Interviewer: The target is bacterial ribosome-binding factor A.

Target sequence: MKEETQRQKKINRQLQRDLGEMLQQDGSAIHSGVMFTVTQVRVTADLSIARVYLSLFPADDPEAIVAKVNDAAGELRYNLGKRVRHQLRKVPELHFYLDDSLDYIEKIEDKLNED

Starting antibody Fv, each chain numbered sequentially: VH: QVQLKQSGPGLVQPGGSLSITCTVSGFSLTSYNVHWVRQSPGKGLEWLGVILVLGSTGYNTPFTSRLSINKDNSKSQVFFKMNSLQSNDTAIYYCARSHKGDSGDMDYWGQGTLVTVSA VL: DIQMTQSPVILSVSPGERVSFSCRASQSISKALHWYQQRTNGSPRLLIKYATTLNSGIPSRFSGSGSGTDFTLSINSVESEDIADYYCQQYLQLPLTFGAGTKLELK

Designer: All structures and binding outcomes here are computed predictions, not measurements.

Interviewer: The first round pairs heavy-chain Ser56→His and Thr57→Leu in CDR-H2. Both old residues graze the target's Met35, and Ser56 also its Thr37. What happens?

Designer: The pair is computed to be unfavorable and is dropped. His56 rests against Thr37, while Leu57 still only brushes Met35. The contacts don't explain the loss, and neither swap can be singled out.

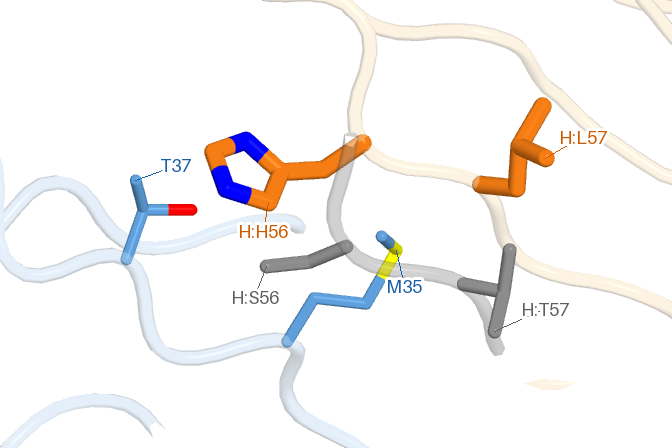
Heavy-chain Ser56→His and Thr57→Leu by Met35 and Thr37, with old side chains gray, new ones orange and target residues blue. Each close-up shows one of several predicted models, with close polar atoms joined by dashes; the discussion ignores those that don't recur across predictions.

Interviewer: What about heavy-chain Thr57→Tyr alone, beside the same Met35?

Designer: It is predicted to be severely damaging, so Thr57 stays. The complex can't be modelled reliably, leaving the cause uncertain, though bulk may fit poorly here.

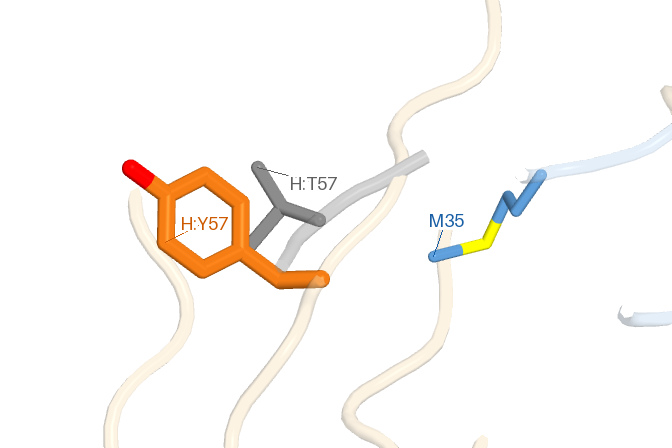
Heavy-chain Thr57→Tyr near the target's Met35.

Interviewer: In CDR-H3, heavy-chain His99 skims the target's Glu106. How does His99→Phe fare?

Designer: It is predicted to be beneficial and becomes the running best. Phe99 touches Glu106 just as lightly, so the contacts offer no explanation.

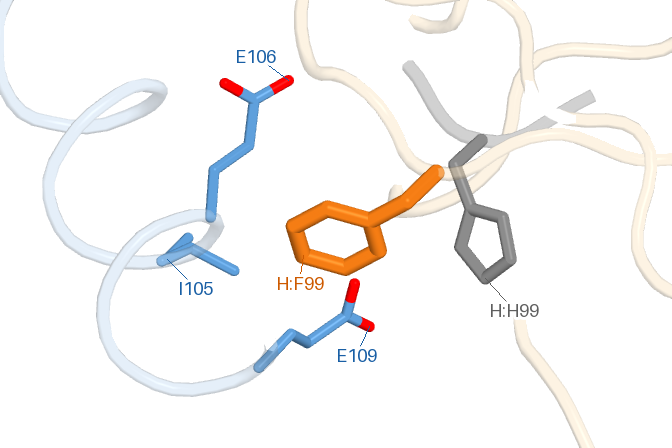
Heavy-chain His99→Phe near the target's Ile105, Glu106 and Glu109.

Interviewer: And heavy-chain Gly104→Arg, where the glycine grazes the target's Phe57?

Designer: That is far inferior by the score and is discarded. Arg104 only brushes the target's Pro58, Ala59 and Asp60. Heavy-chain Asp102 loses its backbone hydrogen bond and packing with Ala59, and light-chain Ser30 its hydrogen bond to Asp60. The long side chain probably crowds this target loop.

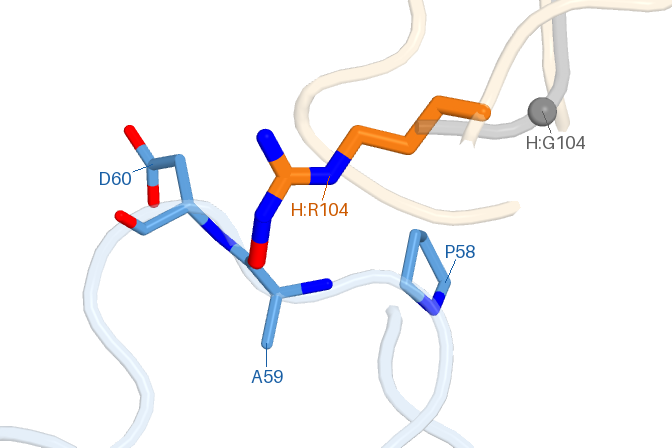
Heavy-chain Gly104→Arg by the target's Pro58, Ala59 and Asp60, with the old binder laid onto the new pose.

Interviewer: Next come heavy-chain Asn33→His, in CDR-H1, and Gly104→Ala. Both old residues lightly touch the target's Phe57.

Designer: Together they are predicted to be advantageous, and both join the running best. His33 and Ala104 now sit against Phe57, and light-chain Tyr91 meets the target's Ala59. A ring and a methyl group plausibly enclose Phe57 more snugly, though the credit can't be divided.

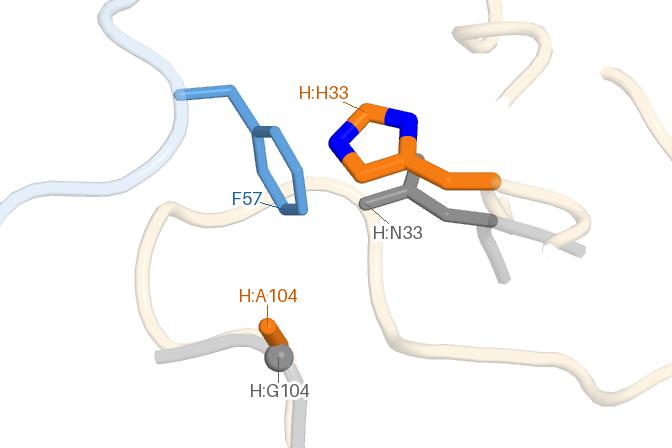
Heavy-chain Asn33→His and Gly104→Ala around the target's Phe57.

Interviewer: Heavy-chain Leu52, in CDR-H2, lies against the target's Met35 and Phe57. What does Leu52→Gly do?

Designer: It is computed to be highly unfavorable, so leucine remains. Gly52 hardly reaches Met35, and the pose shifts. Heavy-chain Val50 and Ser56 meet Met35, and Ser56 hydrogen-bonds to the target's Thr37, but heavy-chain Asp102 loses Ala59 and light-chain Ala32 loses Asp60. Leucine's bulk probably seats the antibody on this hydrophobic patch.

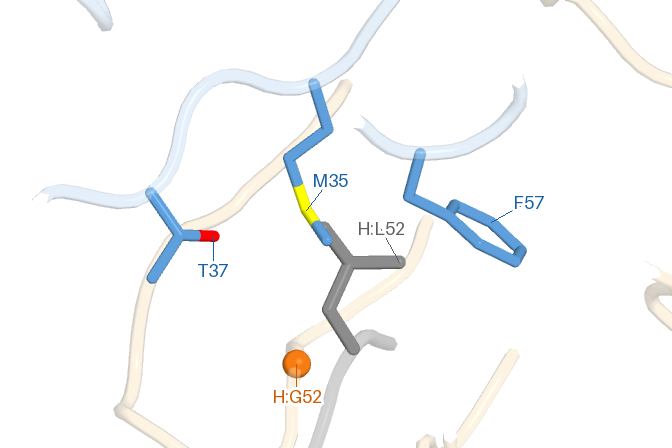
Heavy-chain Leu52→Gly by the target's Met35, Thr37 and Phe57.

Interviewer: Along that loop, heavy-chain Gly58 brushes Met35. What of Gly58→Lys?

Designer: The swap is predicted to be strongly deleterious and isn't kept. Lys58 lies against Met35, but light-chain Tyr91 loses the target's Ala59. Perhaps a charge suits this greasy spot poorly, or the loop needs glycine's flexibility.

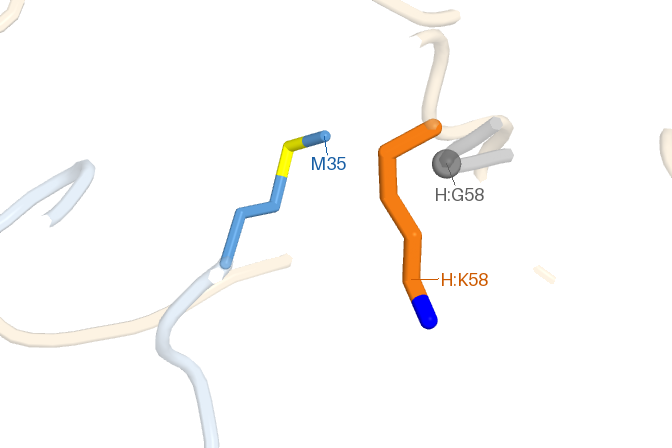
Heavy-chain Gly58→Lys beside the target's Met35.

Interviewer: Light-chain Tyr91, in CDR-L3, rests on the target's Ala59. And Tyr91→Phe?

Designer: It is predicted to be neutral, leaving the running best unchanged. Phe91 leans on the target's Asp60 instead, so the hydroxyl seems dispensable.

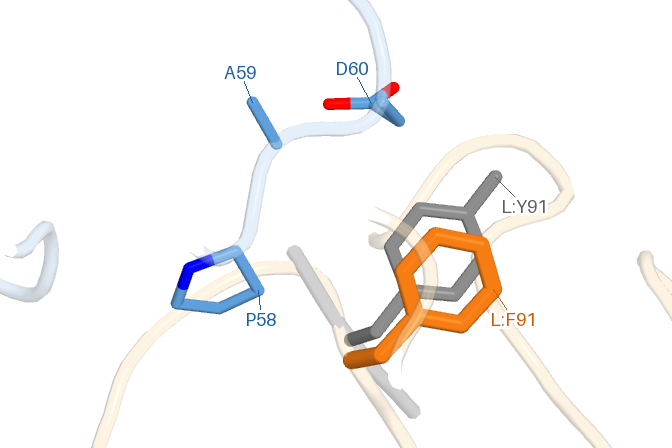
Light-chain Tyr91→Phe by the target's Pro58, Ala59 and Asp60.

Interviewer: Heavy-chain Asp102 touches the target's Ala59 and shares a backbone hydrogen bond with it. What comes of Asp102→Pro?

Designer: It is superior by the score and is carried forward. Pro102 keeps both interactions and adds contact with the target's Glu106, while heavy-chain Phe99 settles against its Ile105. Proline may steady the loop. It also removes a negative charge that, in the starting design, lies near the target's Asp103.

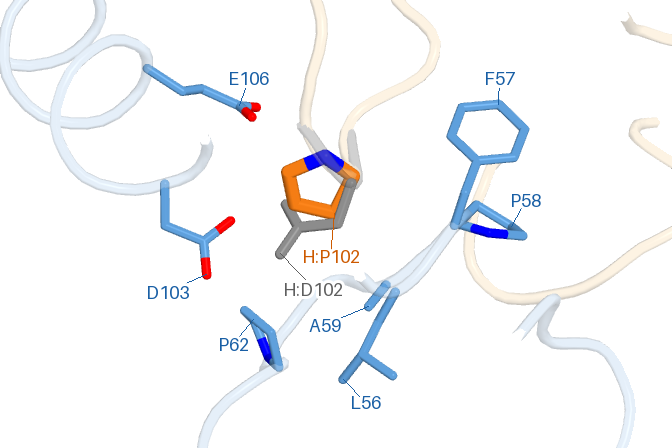
Heavy-chain Asp102→Pro among the target's Leu56, Phe57, Pro58, Ala59, Pro62, Asp103 and Glu106.

Interviewer: How about light-chain Gln93→Ser, where glutamine lies against the target's Gly33?

Designer: It is predicted to be tolerated, without gain, so Gln93 stays. Ser93 only skims the target's Ser32, Gly33 and Pro58, suggesting that glutamine's contact contributes little.

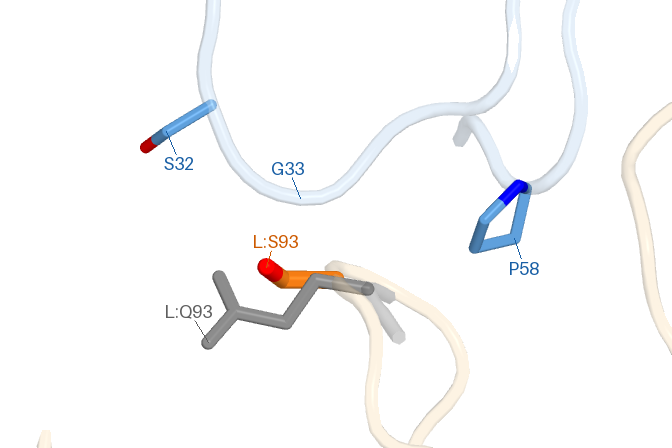
Light-chain Gln93→Ser near the target's Ser32, Gly33 and Pro58.

Interviewer: Heavy-chain Gly101 grazes the target's Leu56, Phe57, Asp103 and Glu106. What happens with Gly101→Pro?

Designer: That is computed to be unfavorable and is set aside. Pro101 meets Glu106, but heavy-chain Val50 loses contact with Phe57. The loop may need a backbone shape that glycine allows and proline forbids.

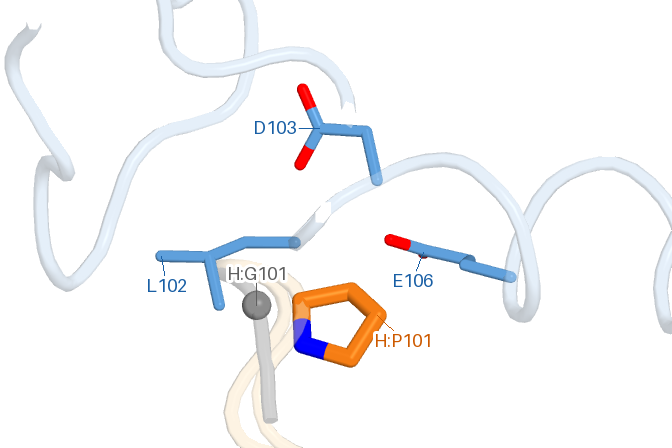
Heavy-chain Gly101→Pro near the target's Leu102, Asp103 and Glu106.

Interviewer: And heavy-chain Lys100→Arg, with lysine resting on the target's Leu102?

Designer: The two are level by the score, and lysine is retained. Arg100 also reaches Leu102, probably because either long side chain can cover it. Heavy-chain Val50 loses the target's Phe57, and Phe99 its Ile105, at no evident cost.

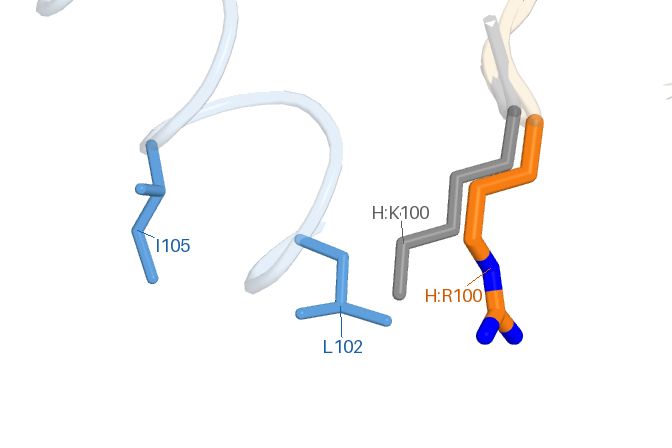
Heavy-chain Lys100→Arg by the target's Leu102 and Ile105.

Interviewer: Heavy-chain Ser98 has only slight contact with the target's Phe57. Does Ser98→Thr matter?

Designer: It is predicted to be neutral and isn't adopted. Thr98 stays marginal to Phe57. Light-chain Tyr91 gains the target's Pro58 while heavy-chain Val50 loses Phe57, perhaps an even trade.

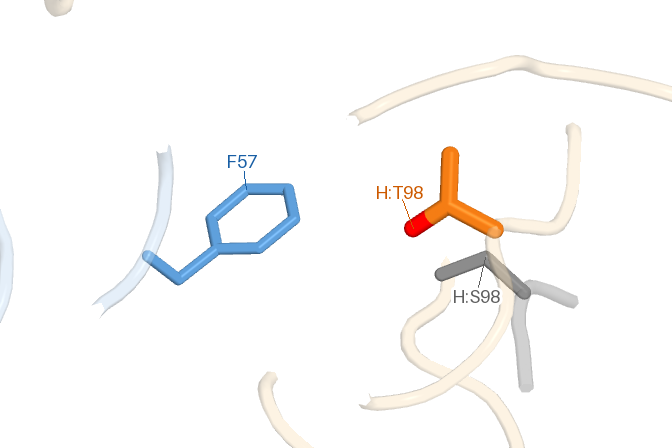
Heavy-chain Ser98→Thr beside the target's Phe57.

Interviewer: What about heavy-chain Phe99→Tyr, with the ring now against the target's Ile105?

Designer: Tyrosine is predicted to be tolerated but no better, so Phe99 remains. Tyr99 holds the same contact, and its hydroxyl appears to add nothing.

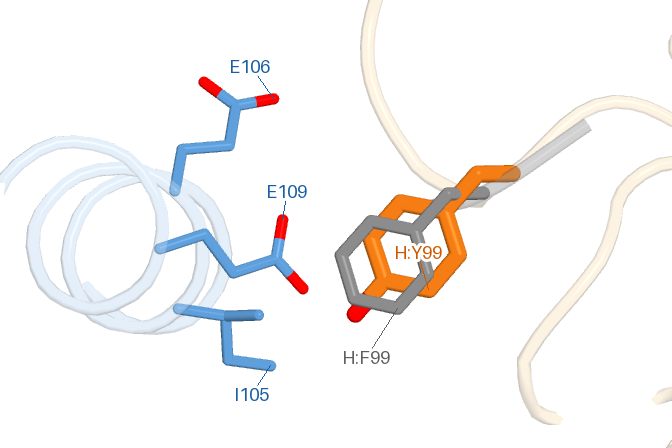
Heavy-chain Phe99→Tyr near the target's Ile105, Glu106 and Glu109.

Interviewer: And heavy-chain Phe99→Arg, from that same contact with Ile105?

Designer: It too is predicted to be neutral, and the running best stands. Arg99 lies along the target's Glu106, hydrogen-bonds to its backbone, and forms salt bridges with Glu109 and Asp110. Heavy-chain Gly101 hydrogen-bonds to Glu106, and light-chain Lys49 pairs with Asp110. These gains may merely offset the lost Ile105 contact and the cost of shedding water from charged groups.

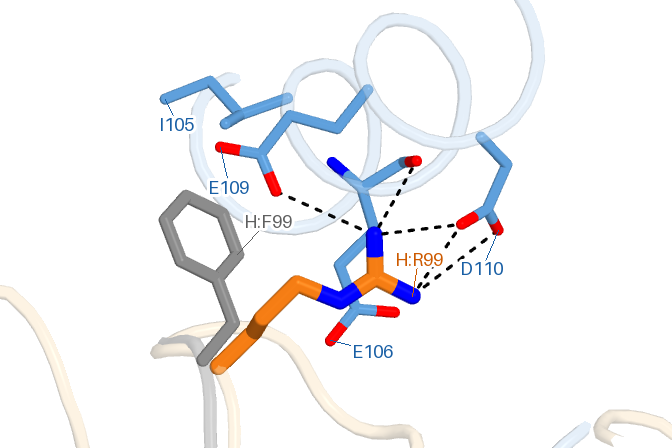
Heavy-chain Phe99→Arg by the target's Ile105, Glu106, Glu109 and Asp110.

Interviewer: This round combines heavy-chain Gly101→Pro with light-chain Tyr50→His in CDR-L2. The glycine has the same faint contacts as before, and Tyr50 skims the target's Glu106 and Asp110.

Designer: The combination is predicted to be severely damaging and is dropped. Pro101 only brushes the target's Phe57, His50 has no stable contact, and heavy-chain Pro102 gains the target's Pro58. Pro101 alone costs less, so replacing Tyr50 probably adds harm, at least in this pairing.

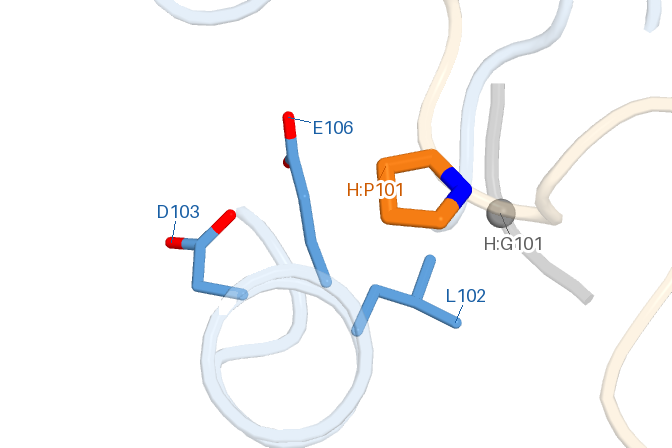
Heavy-chain Gly101→Pro near the target's Leu102, Asp103 and Glu106.

Interviewer: What about heavy-chain Leu54→Gly with light-chain Tyr91→Phe? Leu54 touches the target's Thr39, and Tyr91 now touches its Ala59 and Asp60.

Designer: The pair is computed to be neither favorable nor unfavorable, and isn't kept. Gly54 leaves the target, Phe91 preserves tyrosine's contacts, and heavy-chain Phe99 loses Ile105. Since Tyr91→Phe alone is neutral in an earlier round, Leu54 probably contributes little.

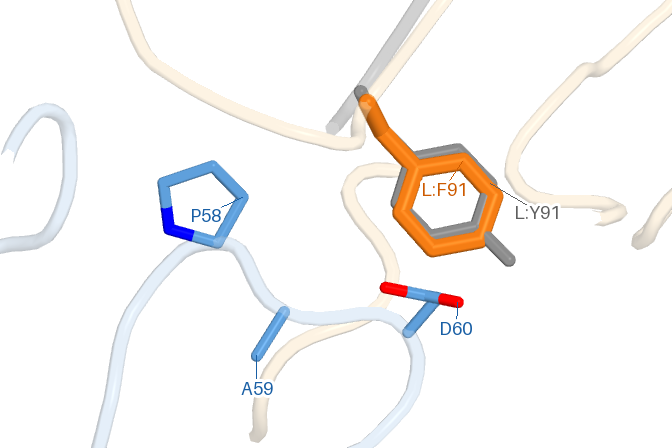
Light-chain Tyr91→Phe beside the target's Pro58, Ala59 and Asp60.

Interviewer: Which design is best overall?

Designer: The one carrying heavy-chain Asn33→His, His99→Phe, Asp102→Pro and Gly104→Ala. It is far superior to the start by the score, with a confidently predicted interface.

Its sequence: VH: QVQLKQSGPGLVQPGGSLSITCTVSGFSLTSYHVHWVRQSPGKGLEWLGVILVLGSTGYNTPFTSRLSINKDNSKSQVFFKMNSLQSNDTAIYYCARSFKGPSADMDYWGQGTLVTVSA VL: DIQMTQSPVILSVSPGERVSFSCRASQSISKALHWYQQRTNGSPRLLIKYATTLNSGIPSRFSGSGSGTDFTLSINSVESEDIADYYCQQYLQLPLTFGAGTKLELK

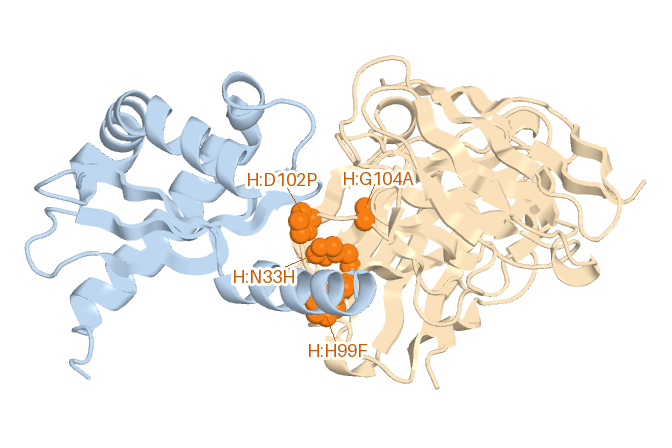
The final complex, with the target pale blue, the binder pale orange and side chains that differ from the start as orange spheres.

Interviewer: So what does this target want from a binder?

Designer: The predictions favor close, uncharged packing around the target's Phe57 and Met35. Heavy-chain His33, His35, Val50, Leu52 and Ala104 surround Phe57, with hydrophobic bulk at 52, which also covers Met35, and a small side chain at 104.

They also favor backbone hydrogen bonds to the target's loops, from heavy-chain Pro102 to Ala59 and light-chain Leu94 to Gly33. Light-chain Leu94 and Leu96 cover the target's Pro58, and either aromatic tried at light-chain 91 serves for Ala59 and Asp60.

Along the target's acidic helix, proline is favored over aspartate at heavy-chain 102, and heavy-chain Ser103 hydrogen-bonds to Glu106. Heavy-chain 99 accepts phenylalanine, tyrosine or arginine, and 100 accepts lysine or arginine. Extra salt bridges bring no predicted gain.

The predictions argue against stripping heavy-chain Leu52, putting tyrosine at heavy-chain 57, lysine at 58 or arginine at 104, and replacing heavy-chain Gly101 with proline.